# Mutating a minibinder against a prohead protease

The target is the prohead protease from Clostridiaceae.

Target sequence: MTRKEIFDIVDPIYPCYAIGEHEGECVDPYIVLKFDNQVQSMNNANCGWQFVHVFLYAPLGDITVLDEMLDKAQKPLNEKLEFTGDITPEIIENEKKAYFRRLKYKIPKEVI

Starting binder sequence: SAMMLLALIERLSRQVPNPAPHFIKLVGKIARSAREARRAGRPFKISKSRSQNVIRYFKRRGVSEKDIQELKDLLQQLLENN

Predicted starting complex, target first:
């Protein structure tokens, strides 16, 4: 599953950016995708995992916007990716003036 | 002006099938903000975040660099000083 295919899962629902791409403060809800290191499976040297971090940003003022983002993003992501169960607490990101949470997903990946 | 921006967005949107729901909402918010500024007698201004959102939306959907530059130039004139 490619970076573009994962972007296309959430991009219809919320504007979606790569790491470091969003500029300015959070005025409207948006998502950032970050791709992380592959990990080799202990049971199969040719298999591993690619992790995908899904960052949710919601403007300060109404925390229920973040709750809505979580609900709307998780449904299509859970259909195509495996959720690791790793989700951050609610955090205020001062530079963006936003509420923030991160979901962690994984994709099986063949490694050489 | 706000009217020029909304007209350009509409023109570029005809080139991009199946508009994303979040973009439809964004355009509605921009139009509402323009009406509020007009009603208050103030010039319309757009945030950096919304400007980036509009530009990026059309770039990702294959709008030509010439049209993107036209969009950028117009948005630059309307940016808030923040």
């Amino acid at each position: 599953m490619t970076r573009k295919e994962i972007f296309d899962i959430v991009d219809p629902i919320y504007p979606c950016y790569a790491i470091g791409e969003h500029e300015g403060e959070c005025v409207d809800p948006y998502i950032v995708l970050k791709f992380d290191n592959q990990v080799q499976s202990m049971n199969n040297a040719n298999c591993g995992w690619q992790f995908v971090h899904v960052f949710l940003y919601a403007p300060l003022g109404d925390i229920t916007v973040l709750d809505e983002m979580l609900d709307k993003a998780q449904k299509p992501l859970n259909e195509k990716l495996e959720f690791t169960g790793d989700i951050t607490p609610e955090i205020i990101e001062n530079e963006k003036k936003a509420y923030f949470r991160r979901l962690k997903y994984k994709i099986p990946k063949e490694v050489i | 002006s706000a009217m020029m921006l909304l007209a350009l967005i509409e023109r570029l949107s005809r080139q991009v099938p199946n508009p994303a729901p979040h973009f439809i909402k964004l355009v509605g918010k921009i139009a509402r903000s323009a009406r509020e500024a007009r009603r208050a007698g103030r010039p319309f201004k757009i945030s950096k975040s919304r400007s980036q959102n509009v530009i990026r939306y059309f770039k990702r959907r294959g709008v030509s660099e010439k049209d993107i530059q036209e969009l950028k130039d117009l948005l630059q004139q309307l940016l808030e000083n923040n």

All structures and binding outcomes here are computer predictions, not measurements.

1. What happens when the starting binder, our initial working design, receives Arg60→Phe in helix 3? Prediction: the variant scores below it and is set aside. Arginine rests against target Phe7 and forms salt bridges with target Asp8 and Asp11. Phenylalanine keeps only the Phe7 contact, and binder Gln52 loses its hydrogen bond to the backbone of target Glu21. A bulky, uncharged ring may be a poor match for this acidic neighborhood.

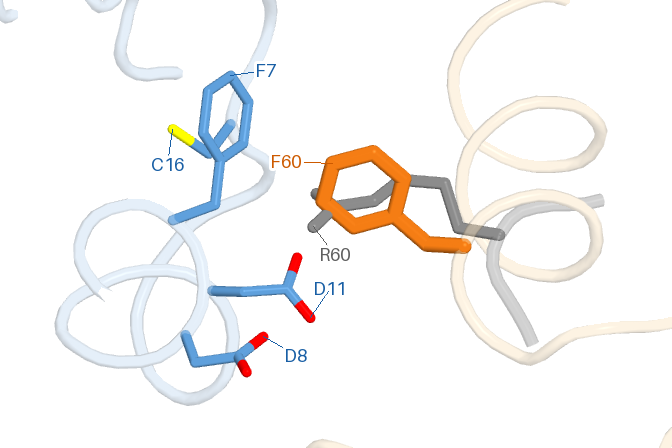
Arg60→Phe beside target Phe7, Asp8, Asp11 and Cys16, with the old side chain gray, the new one orange and target residues blue. Only one of the repeated predictions is pictured each time, with dashes for its possible hydrogen bonds; only those that persist from model to model count as bonds in the text.

2. How does Gln52→Glu, also in helix 3, fare? Prediction: it is computed to be strongly unfavorable, so glutamine stays. Gln52 lies against target Tyr17, His22 and Glu23 and hydrogen-bonds to the backbone of Glu21 and Glu23. With glutamate, the binder cannot be placed reliably. The shape hardly changes, so the likely trouble is losing a hydrogen-bond donor while bringing negative charge to an acidic loop.

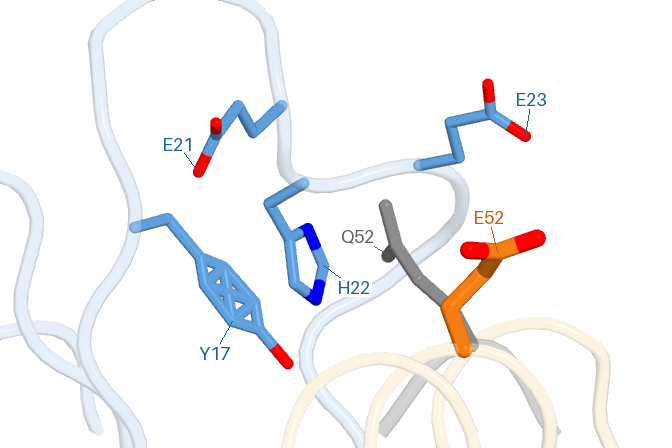
Gln52→Glu with target Tyr17, Glu21, His22 and Glu23.

3. What does His22→Trp do in the binder's helix 2? Prediction: it is favorable, and the variant becomes the working design. Like histidine, tryptophan hydrogen-bonds to the backbone of target Asp11 and lies along Pro12, Ile13, Tyr14 and Pro15. Elsewhere, binder Asn53 gains a hydrogen bond to target Tyr17. The larger ring plausibly covers this mostly nonpolar stretch more fully while still offering a ring NH as a donor.

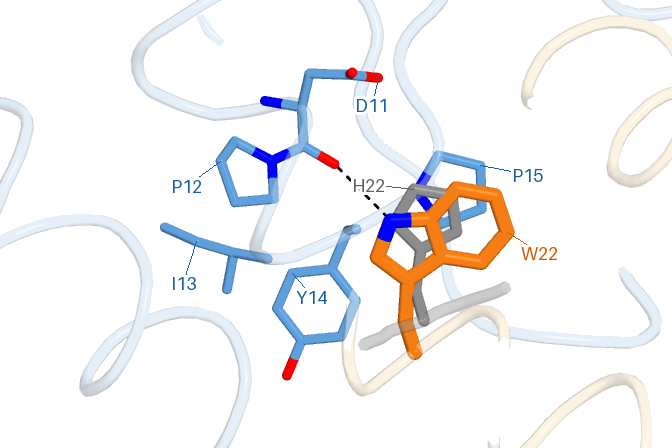
Binder His22→Trp with target Asp11, Pro12, Ile13, Tyr14 and Pro15.

4. What follows from Gln52→Asn? Prediction: the variant ranks below the working design and is dropped. Asparagine only grazes target Tyr17 and Glu23, without glutamine's hydrogen bonds to the backbone of Glu21 and Glu23. It carries the same amide on a chain one carbon shorter, which suggests that reach matters as well as chemistry.

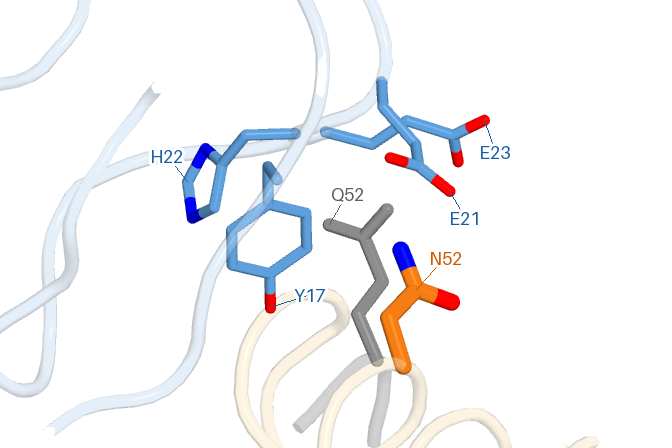
Gln52→Asn near target Tyr17 and Glu21 through Glu23.

5. How do Leu26→Arg in helix 2 and Lys48→Leu in helix 3 perform together? Prediction: the pair is computed to be unfavorable, and neither is kept. Arg26 forms a salt bridge with target Asp28, which leucine only brushed. Leu48 still touches target Glu23 but gives up lysine's salt bridge to it. Binder Ser47 gains contact with target Val27, while Ser49 loses its contacts with target Glu25 and Val27, and Arg50 its packing against target Asp28. The effects of the two mutations cannot be separated.

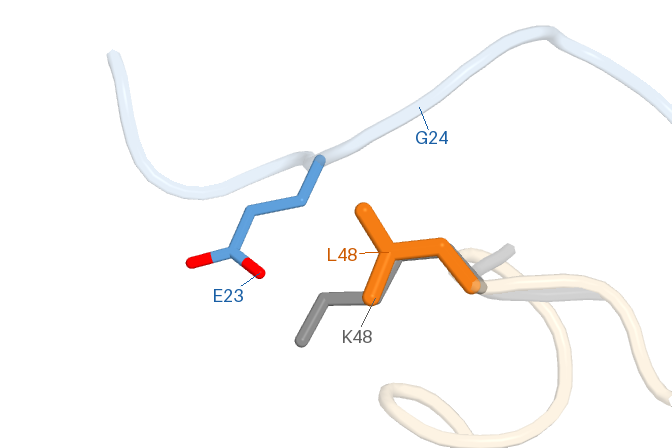
Lys48→Leu with target Glu23 and Gly24.

6. What is the effect of Arg60→Ala? Prediction: it is about neutral, and the working design keeps arginine. In the current model, Arg60 leans on target Phe7 without its earlier salt bridges. Alanine makes only glancing contact with target Asp11, and binder Gln52 loses its bond to the target Glu21 backbone. Arginine seems dispensable in this setting, so phenylalanine's penalty may have owed something to the ring itself.

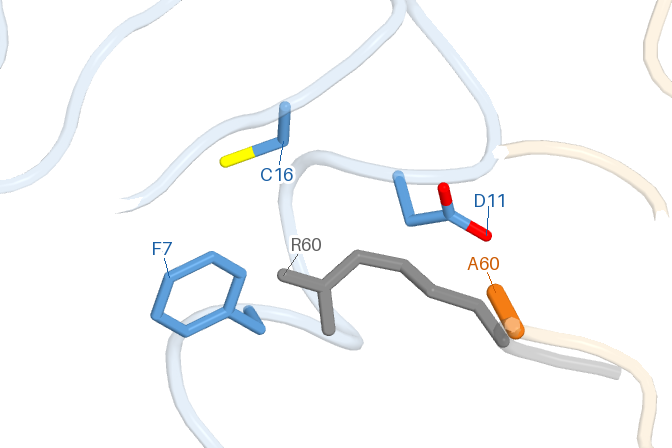
Arg60→Ala with target Phe7, Asp11 and Cys16.

7. Where does Arg50→Asn, in helix 3, leave the binder? Prediction: it scores far below the working design and is discarded. Arg50 lies across target Val27 and Asp28 and forms a salt bridge with the latter. The variant yields no dependable bound structure. Short, neutral asparagine presumably replaces neither the long stem against valine nor the charge beside aspartate.

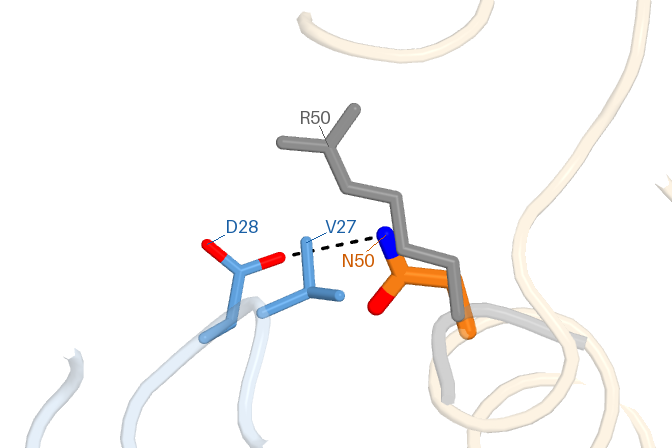
Arg50→Asn with target Val27 and Asp28.

8. What about Arg50→Pro combined with Arg60→Leu? Prediction: the combination is strongly unfavorable, and both arginines remain. The model finds no convincing placement without Arg50 at target Val27 and Asp28 and Arg60 at target Phe7. Proline is the likelier cause, since it removes a salt bridge and tends to disrupt helices, but this variant does not isolate it.

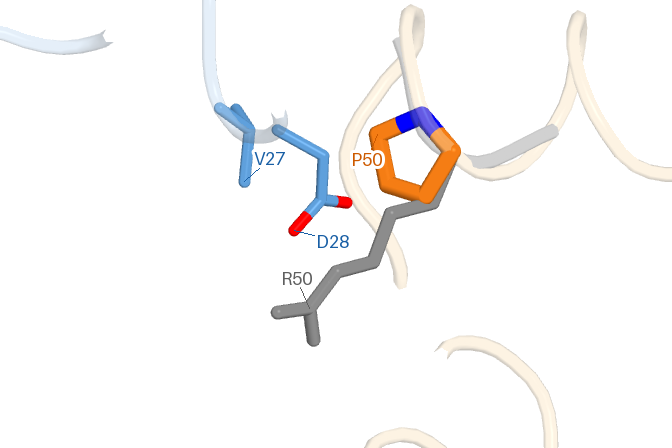
Arg50→Pro beside target Val27 and Asp28.

9. How does the binder respond to Lys48→Arg with Gln52→Tyr? Prediction: the variant falls far below the working design and is not adopted. Lys48 normally pairs with target Glu23, while Gln52 bonds to the backbone of the same loop. The new complex is too uncertain for its contacts to be read. Tyrosine may be too large for glutamine's place, although either mutation could contribute.

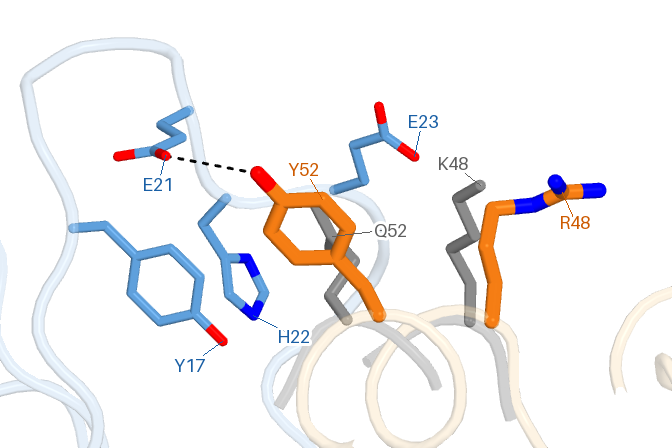
Gln52→Tyr and Lys48→Arg with target Tyr17, Glu21, His22 and Glu23.

10. And what does Lys48→Arg do alone? Prediction: it scores about level with the working design, which retains lysine. Arginine still rests against target Glu23, though without the salt bridge. That bridge therefore seems optional, and tyrosine becomes the probable source of the previous variant's large drop.

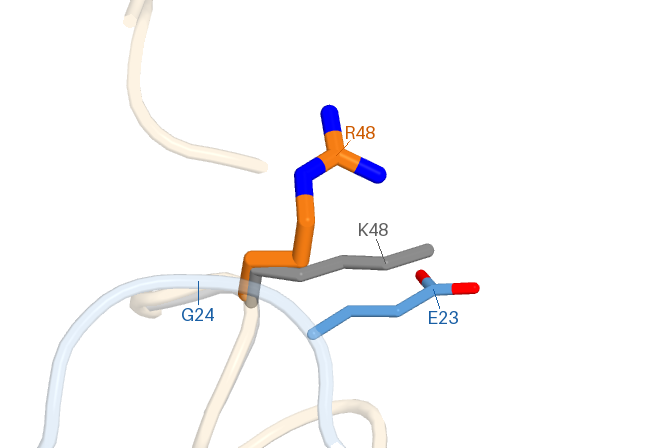
Lys48→Arg with target Glu23 and Gly24.

11. What comes of Arg61→Glu in helix 3? Prediction: it is computed to be unfavorable and is left behind. Arginine forms a salt bridge with target Asp11, whereas glutamate finds no lasting partner. Binder Ser49 also loses its hydrogen bond to the backbone of target Glu25. Reversing the charge probably turns attraction to Asp11 into repulsion.

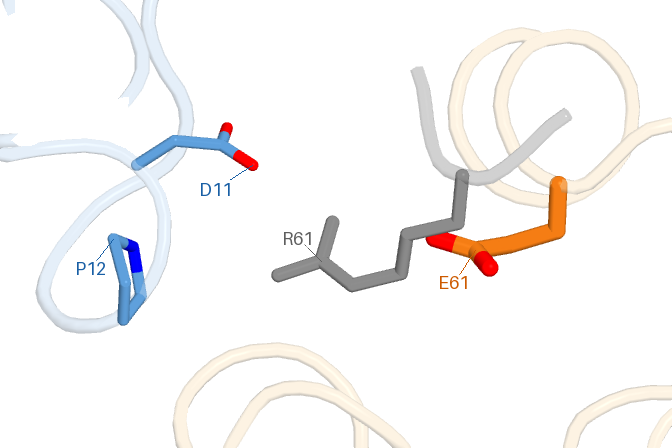
Arg61→Glu with target Asp11 and Pro12.

12. How do Ser47→Gln, in the loop before helix 3, and Arg56→Asn, within that helix, fare as a pair? Prediction: they score above the working design, and both are carried forward. Gln47 settles against target Val27, which serine only skimmed. Asn56 sits lightly by target Tyr17 and Glu21, giving up arginine's packing on Tyr17, salt bridge to Glu21 and hydrogen bond to the Cys16 backbone. Binder Ser49 also loses its contacts with target Glu25 and Val27. With so much lost, the contacts do not explain the gain, and neither mutation can be credited alone.

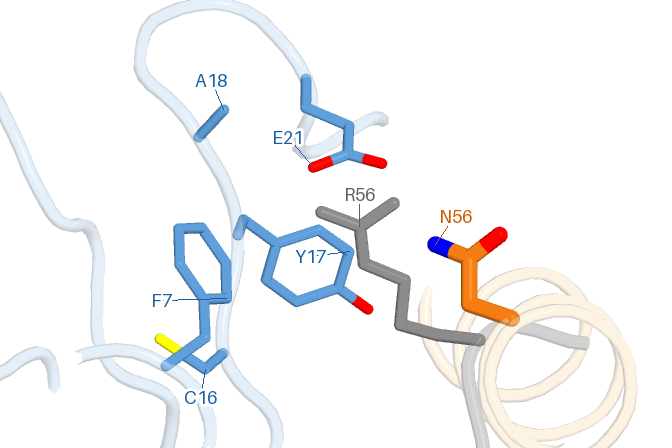
Arg56→Asn with target Phe7, Cys16, Tyr17, Ala18 and Glu21.

13. What does Arg50→Ser do in this new background? Prediction: it is strongly unfavorable, so Arg50 stays. Serine has no persistent contact in place of arginine's hold on target Val27 and Asp28. The losses spread, with binder Lys29 parting from target Asp28, Gln47 from target Val27 and Ser49 from target His22. New contacts, from binder Ser49 to target Val27 and from Asn56 to target Cys16 and Tyr17, do not compensate. Arg50 appears to anchor this side of the interface.

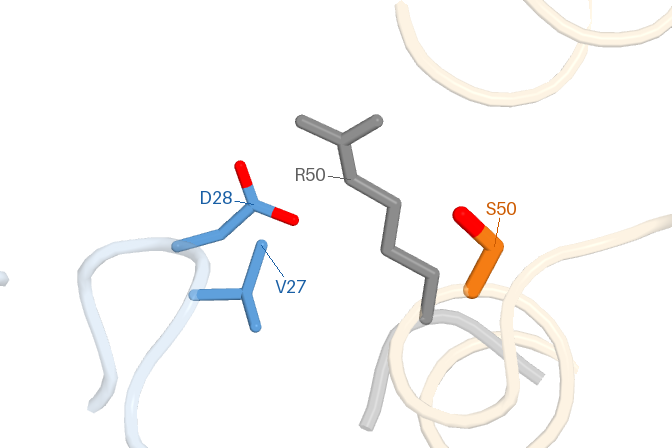
Arg50→Ser near target Val27 and Asp28.

14. What results from Gln47→Leu together with Gln52→Arg? Prediction: the variant scores far below the working design, and both glutamines are retained. They contact target Val27 and the Glu21 to Glu23 loop, respectively, and their replacements give no trustworthy complex. Leucine should be chemically compatible with valine, so suspicion falls on arginine, perhaps too long for this site despite its complementary charge. The paired change leaves that unproven.

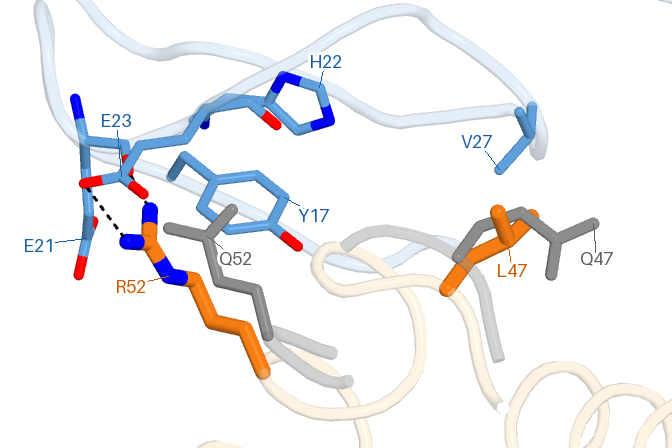
Gln52→Arg and Gln47→Leu with target Tyr17, Glu21, His22, Glu23 and Val27.

15. How does Glu65→Ser, in helix 4, compare? Prediction: it is essentially neutral, and the working design is unchanged. Neither side chain makes sustained contact with the target. Removing a negative charge away from the interface seems to matter little, even when the target site is acidic.

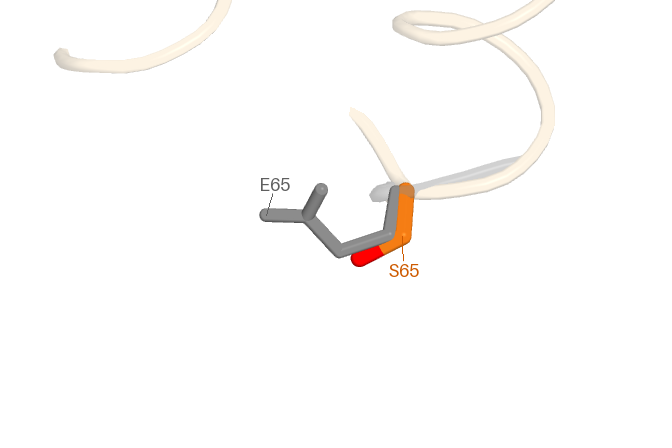
Glu65→Ser, with no target residue near enough to be drawn.

16. What happens with Trp22→Ser in the binder? Prediction: it is computed to be highly unfavorable, and tryptophan is kept. Trp22 covers target Pro12 through Pro15 and bonds to the Asp11 backbone, while the serine variant has no reliable docked arrangement. Serine can form hydrogen bonds but offers little surface. The order of tryptophan over histidine, with serine faring badly, suggests that this patch rewards a broad ring.

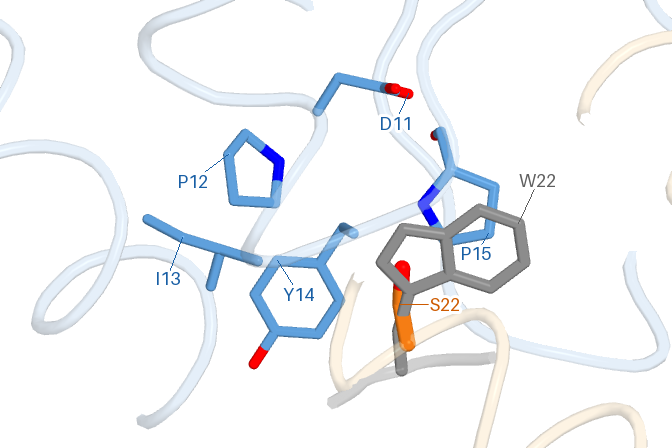
Trp22→Ser with target Asp11 through Pro15.

17. Where does Gln52→Ser rank? Prediction: it comes in below the working design and is not taken up. Serine just brushes target Tyr17 and Glu23 and lacks glutamine's bonds to the loop backbone. Binder Ser49 gains a hydrogen bond to the target Glu25 backbone, and the backbone of binder Asn53 gains one to target Tyr17, but these do not make up the difference. Like asparagine, serine is probably too short.

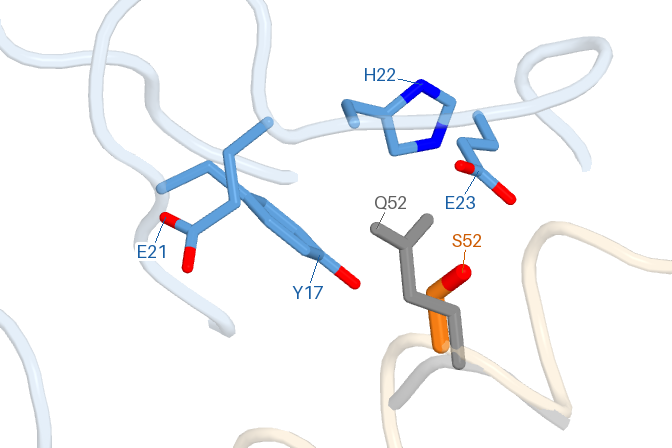
Gln52→Ser with target Tyr17, Glu21, His22 and Glu23.

18. What is the effect of Asn53→His in helix 3? Prediction: the variant scores far above the working design and replaces it. Asparagine touches target Pro15 and hydrogen-bonds to Tyr17. Histidine keeps these interactions, adds packing against target Tyr17 and Tyr30, and also bonds to Tyr17 through its own backbone. Binder Lys48 gains contact with target Gly24, and Asn56 with target Tyr17. A polar aromatic ring likely suits this spot because it can nestle among proline and tyrosines without sacrificing hydrogen bonding.

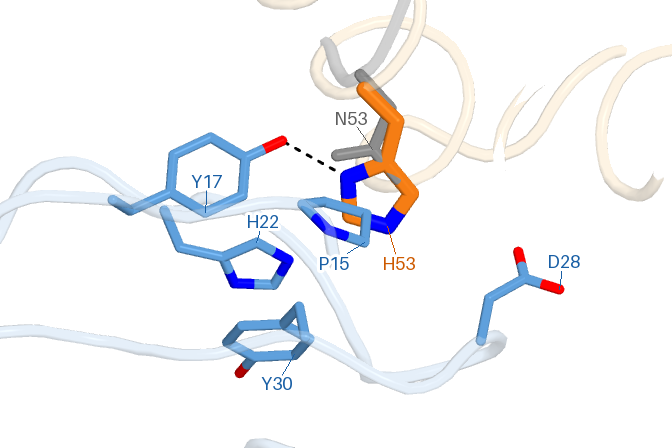
Asn53→His with target Pro15, Tyr17, His22, Asp28 and Tyr30.

19. How do Gln52→His and Arg60→Asn perform together? Prediction: the pair is unfavorable, and neither is kept. His52 reproduces glutamine's bonds to the backbone of target Glu21 and Glu23 and lies against Tyr17, His22 and Glu23. Asn60 only grazes target Cys16, whereas Arg60 in this background bonds to the Cys16 backbone, touches Phe7 and pairs with Asp11. Binder Trp22 gains contact with target Pro12, and Ser49 a bond to the target Glu25 backbone. The visible losses center on position 60, but alanine was tolerated there earlier, so the cause remains open.

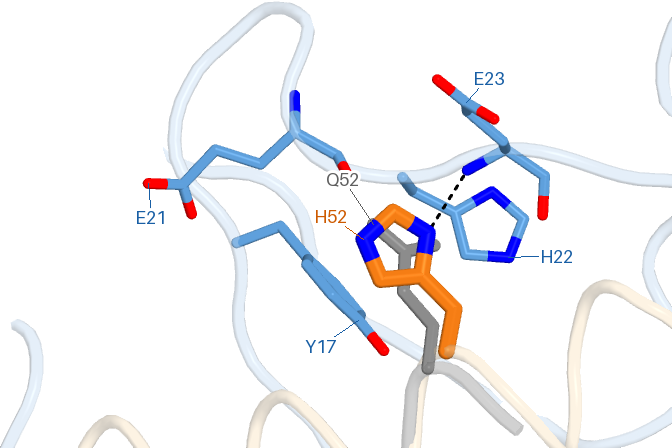
Gln52→His with target Tyr17, Glu21, His22 and Glu23.

The best design overall is variant 18, which carries His22→Trp, Ser47→Gln, Asn53→His and Arg56→Asn. It scores far above the starting binder, and its interface is predicted with confidence.

Final binder sequence: SAMMLLALIERLSRQVPNPAPWFIKLVGKIARSAREARRAGRPFKIQKSRSQHVINYFKRRGVSEKDIQELKDLLQQLLENN

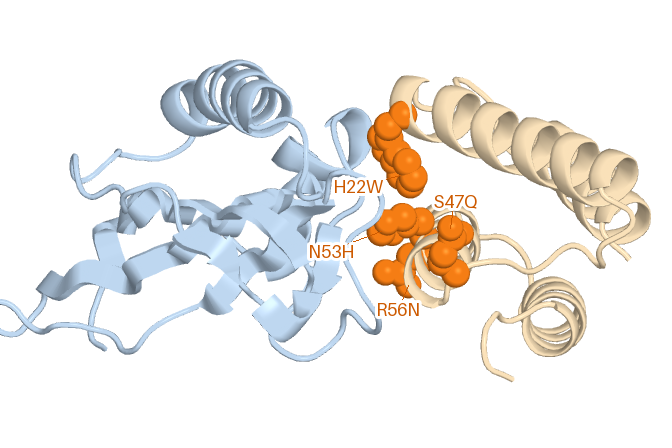
The whole final complex, with the target pale blue, the binder pale orange and the side chains that differ from the start shown as orange spheres.

Against this target, the predictions favor aromatic rings on the proline- and tyrosine-rich surface. Binder position 22 does best with tryptophan, spread over target Ile13, Tyr14 and Pro15 and bonded to the Asp11 backbone. Position 53 prefers histidine, which combines packing on target Pro15, Tyr17 and Tyr30 with hydrogen bonding. Position 52 favors glutamine, a neutral donor long enough to reach the backbone of target Glu21 and Glu23.

They also favor positive charge placed at particular target aspartates: above all Arg50 at Asp28, accompanied by binder Lys29, and also Arg61 at Asp11. Binder position 48 accepts lysine or arginine, and position 60 tolerates alanine in one background, though nothing tried there surpasses arginine. Gln47 and Asn56 are supported only as a pair. The computed results argue against a small residue at binder position 22, a short neutral one at 50, phenylalanine at 60 and an acid at 52 or 61. They also discourage shortening Gln52 and, on the evidence of paired mutations, making it much larger.